# Tuning a nanobody against a bacterial acylphosphatase

The target was a bacterial acylphosphatase: MPEPTERLEAVVTGRVQGVGFRRYVARWARRLALAGWVRNEPDGSVRLVAEGDRAALDRLTRLLWGGPPTADVEAVQGDRGPTEGEGGFRIDR

The starting nanobody, numbered sequentially rather than by an antibody scheme, was: QVQLVESGGGLVQAGGSLRLSCAASGSISNIKFLGWYRQAPGKQRELVAAIVRSGKLLYADSVKGRFTLSRDNAKNTVYLQMNSLKPEDTAVYYCNVDTDDPYWGQGTQVTVSS

Predicted starting complex, target first:
Amino acid sequence: MPEPTERLEAVVTGRVQGVGFRRYVARWARRLALAGWVRNEPDGSVRLVAEGDRAALDRLTRLLWGGPPTADVEAVQGDRGPTEGEGGFRIDR
Amino acid sequence: QVQLVESGGGLVQAGGSLRLSCAASGSISNIKFLGWYRQAPGKQRELVAAIVRSGKLLYADSVKGRFTLSRDNAKNTVYLQMNSLKPEDTAVYYCNVDTDDPYWGQGTQVTVSS
């Protein structure tokens, strides 16, 4: 039985903008063969979508808690669901 | 190459305590995530407790107030003190360290009898 890919939708809060967080997410997402995007939100959070296998999404979630050295992550809120057909991984601003 | 060795599992009556240890062989730098997961038969592996890069401690809601995560950097070891154990805590407990690469221990069985 083939394992379907999943979609992670996540919001990361804390001191996470202006600290290289989006580049960090994009670097890891690409290494993990995940498709999706990451962006800064007006409220100071970082939002991302990633699609791929479950193990890769689990790894990315742990990496979000780590962040780049200059970040201070307070919370990671994430939901899983079916894929919506993301292509490549991009920084969406 | 880093190897993680868990110890301290075993059989204990409900209400009892255990202390799990996870010792790392070799030098570990740039730790992004360090903690414990558990997996009961027929269930998905779940996070129990972790120390993230900032030093913040995370605990699953089901263990808050009963479990305490700590580490001894001089011994390159992380501990999970588990108090007020319940049969629901029965699982294989795995140590996890994430750097640029993920590392997992082989697991240690914890069994809590009523």

All structures and outcomes here were predicted by computer and have not been tested experimentally.

## CDR2 and the start of CDR3

The first round changed Ser54 to Tyr in the binder's CDR2, where the serine only grazed target Asp72. This was predicted to be deleterious. The tyrosine hydrogen-bonded to the backbone of target Pro69, and binder Arg53 gained bonds to the backbone of target Pro69 and Ala71. These added contacts did not explain the decline.

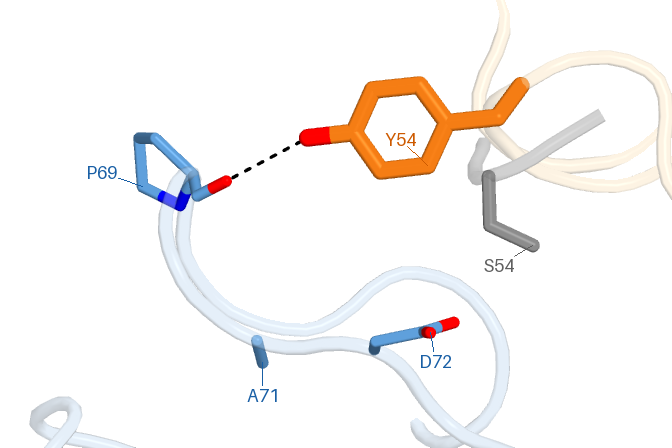
Ser54 to Tyr near target Pro69, Ala71 and Asp72, with the old side chain in gray, the new in orange and the target's residues in blue. The close-ups each come from a single predicted structure, whose polar contacts are dashed; only those that persist from model to model count as bonds in the text.

Round two paired Lys56 to Tyr in CDR2 with Asn96 to Gln in CDR3. The lysine had rested against target Trp65, while the asparagine just brushed target Arg62. Predicted binding was weaker. No reliable pose emerged, and neither replacement could be blamed individually.

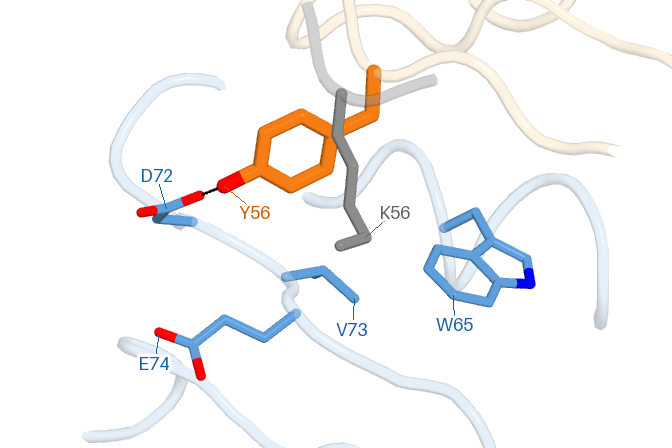
Lys56 to Tyr beside target Trp65, Asp72, Val73 and Glu74.

Round three revisited that neighbor of target Trp65 with Lys56 to Arg alone. The replacement was predicted to be neutral, and the starting design remained the running best. Arginine formed a salt bridge with target Asp72, hydrogen-bonded to the backbone of target Val73 and lay against target Glu74. Leaving the tryptophan for this acidic patch may have been an even trade.

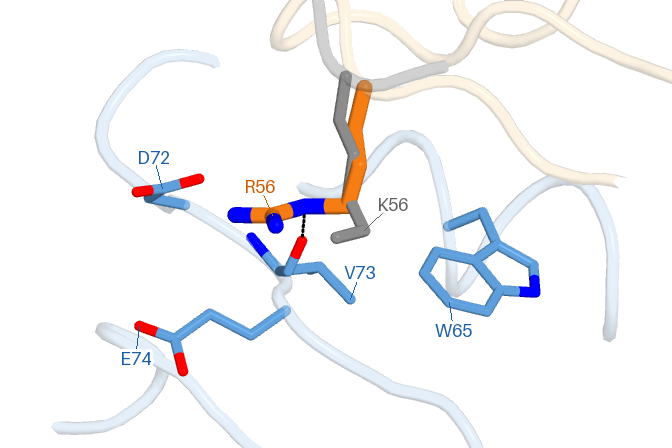
Lys56 to Arg with target Trp65, Asp72, Val73 and Glu74.

Next came Asn96 to Asp, at the position that skimmed target Arg62. Predicted binding fell sharply, and the complex had no dependable pose. An acid near an arginine looks attractive, but a charge that is partly buried without being well paired can be costly, which may have happened here.

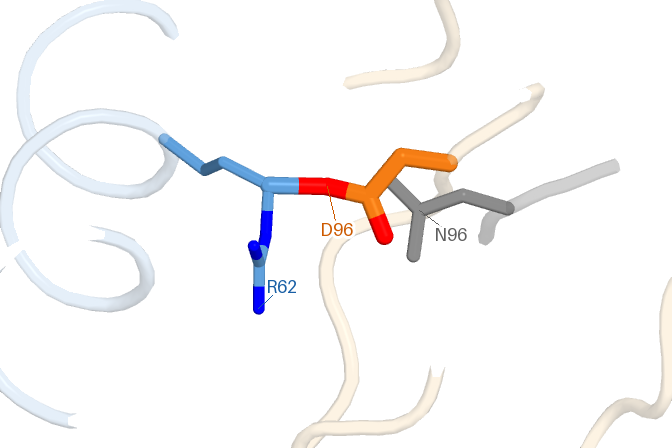
Asn96 to Asp near target Arg62.

Round five changed Asp98 to Ser in CDR3, where the aspartate lay against target Arg62 and formed a salt bridge with it. This was predicted to be strongly deleterious. No trustworthy pose was found, suggesting that the charge pair had helped anchor the nanobody and that a small hydroxyl could not substitute.

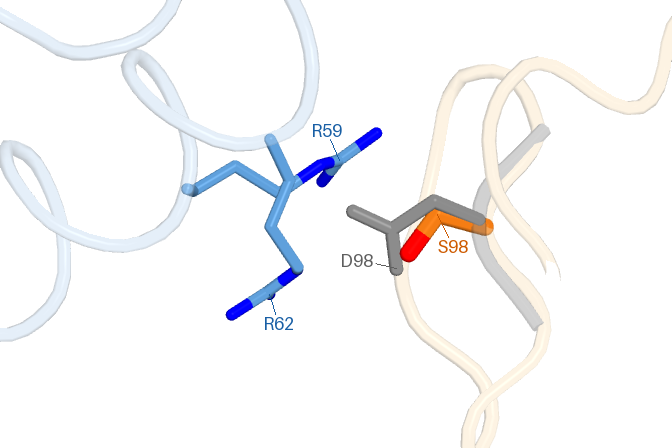
Asp98 to Ser, laid onto the earlier design's pose, with target Arg59 and Arg62.

## Around the target's Arg59 and its glycine-proline loop

In round six, Pro102 to Ser altered a CDR3 residue that sat against target Arg59. Predicted binding was stronger, and the variant became the running best. Serine kept that contact, while binder Arg53 lost a hydrogen bond to the backbone of target Gly67. The contacts offered no clear explanation, though removing proline's rigid ring may have let CDR3 settle more comfortably.

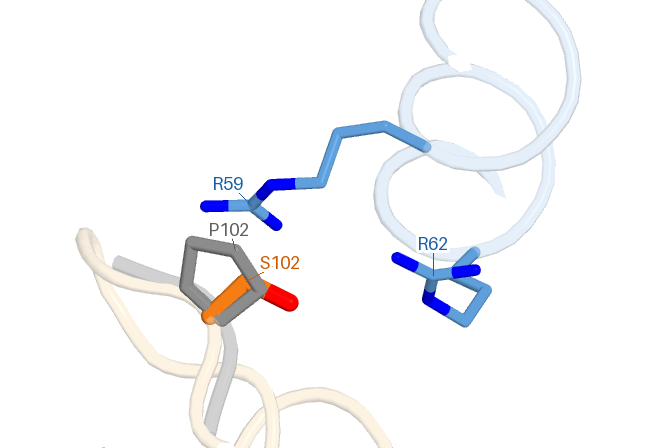
Pro102 to Ser beside target Arg59 and Arg62.

Round seven tried Arg53 to Trp in CDR2. The arginine had leaned on target Gly66 and hydrogen-bonded to its backbone. The result was much weaker predicted binding, with no credible pose. Glycines leave the backbone accessible to a long, flexible hydrogen-bond donor, and a rigid indole probably could not reach it in the same way.

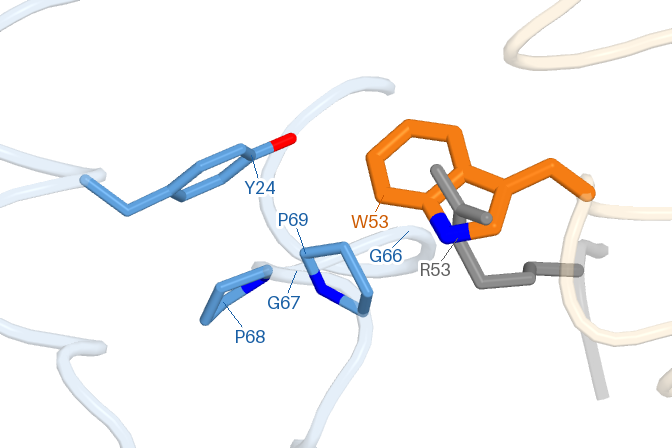
Arg53 to Trp near target Tyr24, Gly66, Gly67, Pro68 and Pro69.

Round eight changed Asp98 to Glu. In the running best, the aspartate contacted target Arg59 and Arg62 and formed salt bridges with both. The replacement was predicted to be beneficial and was carried forward alongside Ser102.

Glutamate kept those bridges. Binder Asn96 gained a hydrogen bond to target Arg62, and a backbone hydrogen bond appeared between binder Asp100 and target Arg31, while one between binder Thr99 and target Arg59 disappeared. The longer side chain plausibly delivered the same charge with better geometry.

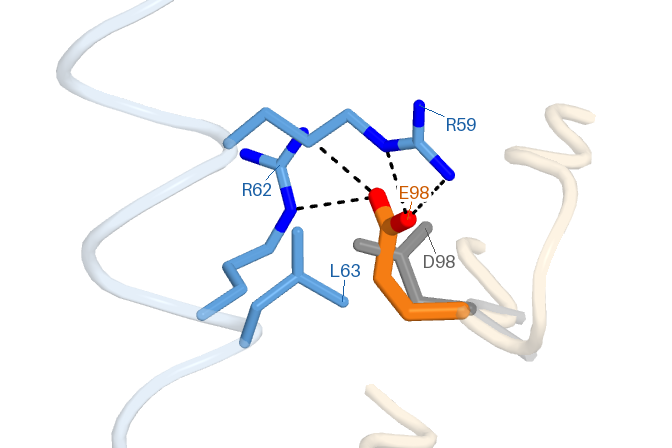
Asp98 to Glu with target Arg59, Arg62 and Leu63.

## The target's Trp65 and Arg62

The ninth round made Leu58 to Tyr in CDR2, where the leucine nestled against target Trp65. Predicted binding weakened. Tyrosine found no lasting contact with the target, and binder Lys56 also left Trp65, bonding to the backbone of target Glu74. Although binder Lys32 gained contacts with target Trp28 and Leu63, the poorer cover over Trp65 probably mattered more.

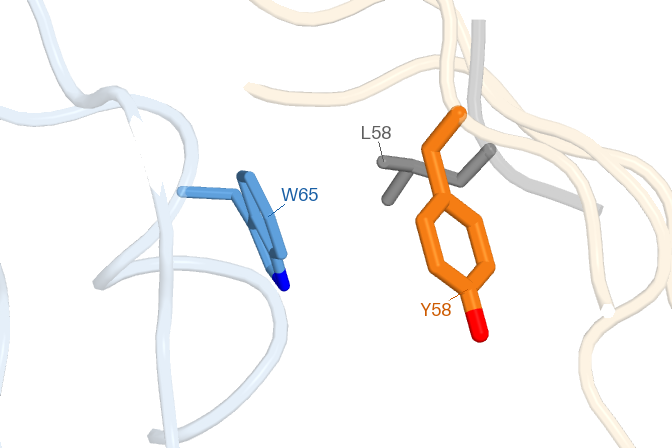
Leu58 to Tyr next to target Trp65.

Round ten took Glu98 to Lys, replacing the binder's salt-bridge partner for target Arg59 and Arg62. A large loss in predicted binding followed, and the pose became uncertain. A positive charge facing these arginines would be expected to turn attraction into repulsion.

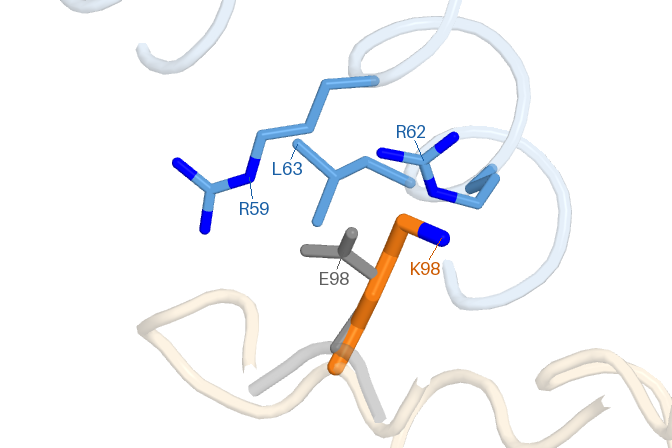
Glu98 to Lys, laid onto the earlier design's pose, with target Arg59, Arg62 and Leu63.

Round eleven tested Asn96 to Glu, the asparagine by then being hydrogen-bonded to target Arg62. This was predicted to be deleterious. Glutamate did meet Arg62 in a salt bridge, but binder Trp104 lost its contact with that arginine. Both acids tried at position 96 had now fared worse than asparagine, perhaps because the binder's acid at 98 already satisfied Arg62 and more negative charge crowded the site.

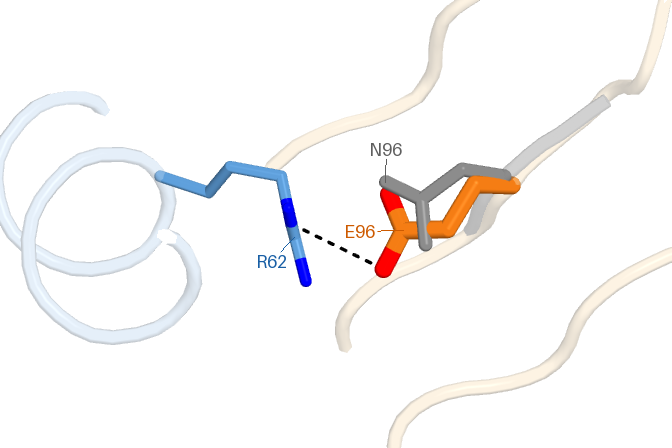
Asn96 to Glu beside target Arg62.

Round twelve combined Phe33 to Asp in CDR1 with Leu58 to Ser in CDR2. Both original residues touched target Trp65, and the phenylalanine also lay against target Arg62. The pair was predicted to be severely deleterious, leaving no convincing pose. Stripping hydrophobic cover from the tryptophan was a likely cause, though the share of each replacement was unknown.

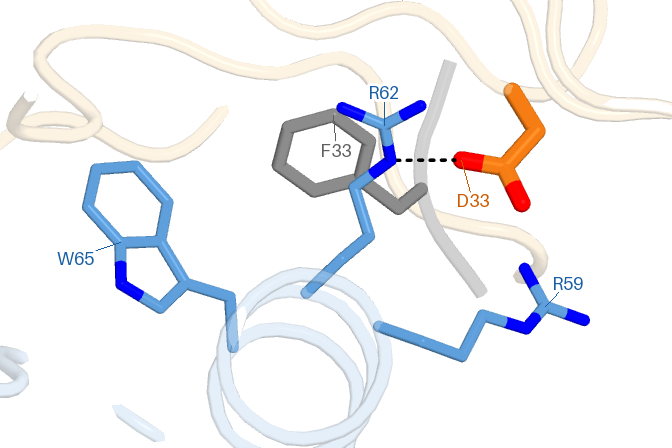
Phe33 to Asp with target Arg59, Arg62 and Trp65.

In round thirteen, Glu98 to Val again altered the binder residue bridging target Arg59 and Arg62. Predicted binding was far weaker, and no reliable pose was obtained. Serine, lysine and valine differ widely but all lack a negative charge, so that charge appeared to be what this position needed.

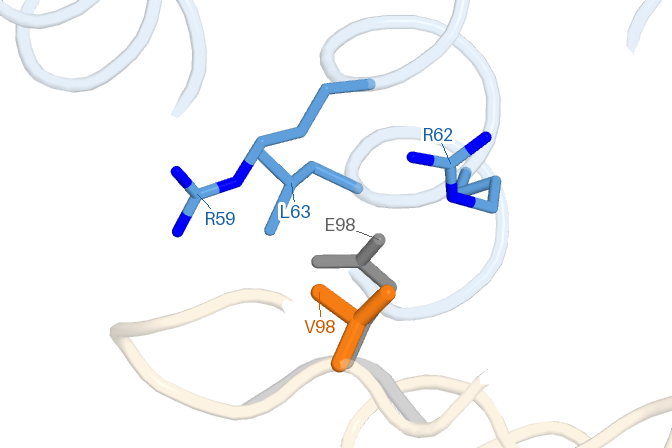
Glu98 to Val near target Arg59, Arg62 and Leu63.

Round fourteen changed Phe33 to Met, at the CDR1 position touching target Arg62 and Trp65. Predicted binding dropped. Methionine kept both contacts and binder Lys32 picked up target Trp28, but binder Tyr37 and Asn96 lost their hydrogen bonds to Arg62, and binder Glu98 no longer lay snugly against target Arg59. A flat ring may have held Arg62 in position better than a flexible chain could.

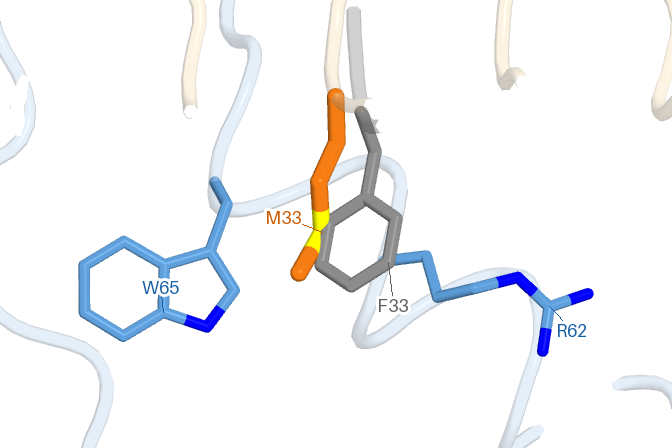
Phe33 to Met against target Arg62 and Trp65.

Round fifteen joined Phe33 to Tyr with Lys56 to Arg. Both old residues contacted target Trp65, with the phenylalanine also meeting target Arg62. Together they were predicted to be neutral, so neither was kept.

Tyrosine preserved the ring's contacts, and Arg56 again engaged target Asp72, Val73 and Glu74. Binder Lys32 gained target Trp28, while binder Tyr37 lost its hydrogen bond to Arg62. Since Arg56 alone had been neutral earlier, tyrosine was probably tolerated at position 33.

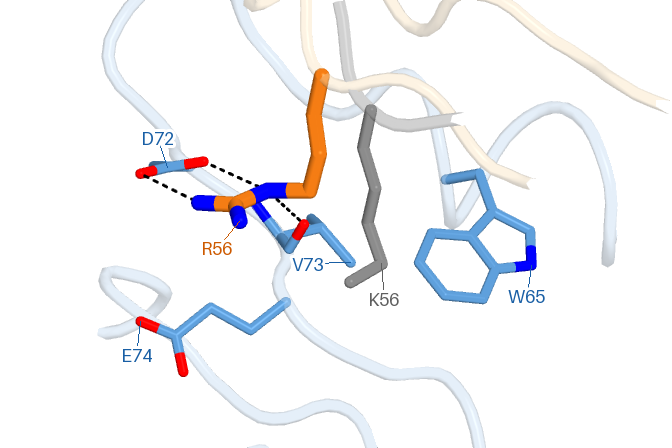
Lys56 to Arg with target Trp65, Asp72, Val73 and Glu74.

## The helix carrying the target's Trp28

Round sixteen brought Val52 to Ile in CDR2 together with Asp100 to Glu in CDR3. The valine had rested on target Trp65, and the aspartate had backbone hydrogen bonds with target Arg31 and Arg59. Predicted binding strengthened, and both replacements entered the running best.

Isoleucine stayed on Trp65, though binder Lys56 lost contact with it. Glu100 formed salt bridges with target Arg27 and Arg31, lay against target Trp28 and kept the backbone bond to Arg59. Glutamate's longer reach and isoleucine's extra hydrophobic bulk could each have helped, but neither was tested alone.

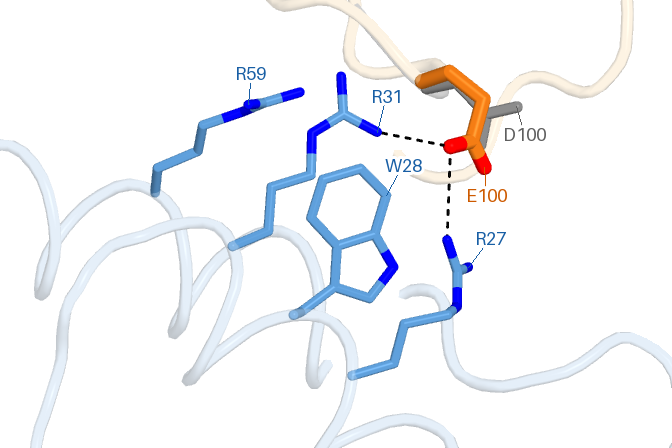
Asp100 to Glu with target Arg27, Trp28, Arg31 and Arg59.

Round seventeen changed Lys32 to Tyr in CDR1, where the lysine lay against target Tyr24, Trp28 and Leu63. Predicted binding was essentially unchanged, and the lysine stayed. Tyrosine touched the same residues. Binder Thr99 regained its backbone hydrogen bond with target Arg59, while binder Arg53 lost its bond to the backbone of target Gly66. Lysine's hydrocarbon stem apparently covered this patch about as well as a ring did.

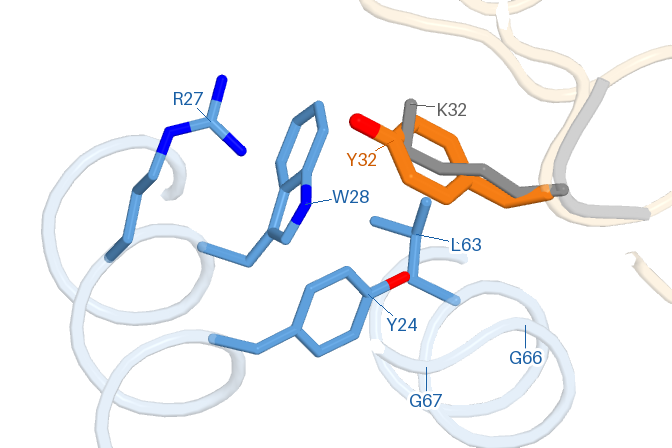
Lys32 to Tyr among target Tyr24, Arg27, Trp28, Leu63, Gly66 and Gly67.

## What the target wants

The best design overall came from round sixteen and carried Val52 to Ile, Asp98 to Glu, Asp100 to Glu and Pro102 to Ser. Its predicted binding was much stronger than the starting nanobody's, and its interface was modelled with confidence.

Its sequence was: QVQLVESGGGLVQAGGSLRLSCAASGSISNIKFLGWYRQAPGKQRELVAAIIRSGKLLYADSVKGRFTLSRDNAKNTVYLQMNSLKPEDTAVYYCNVETEDSYWGQGTQVTVSS

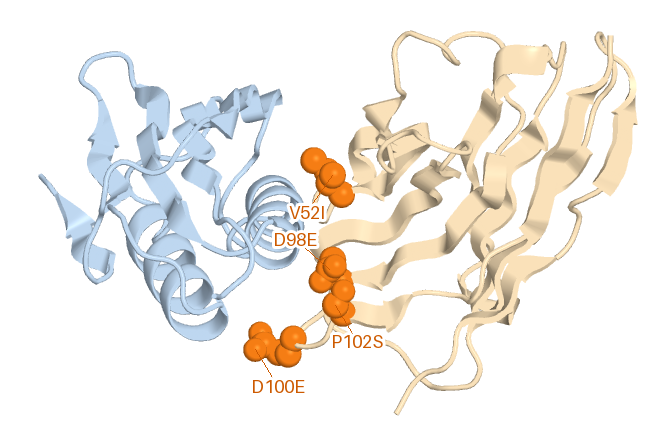
The final complex, with the target in pale blue, the binder in pale orange and the side chains that differ from the start as orange spheres.

The predictions favored well-placed acids facing the target's helical arginines. Binder position 98 needed a negative charge for target Arg59 and Arg62, preferably glutamate. Glu100 reached target Arg27 and Arg31, although its benefit was seen only together with Ile52. Nearby, the binder did best with neutral asparagine at 96 and with serine rather than proline at 102.

Around target Trp65, the predictions favored hydrophobic cover from the binder: an aromatic ring at 33, which also met target Arg62, and aliphatic side chains at 52 and 58. Binder Arg53 suited the exposed backbone of target Gly66 and Gly67. There was more latitude at binder position 32, which took lysine or tyrosine, and at 56, which took lysine or arginine.

The choices to avoid, by these predictions, were removing or reversing the binder's charge at 98, adding an acid at 96, placing methionine at 33 or small polar residues at both 33 and 58, and introducing tryptophan at 53 or tyrosine at 54 or 58.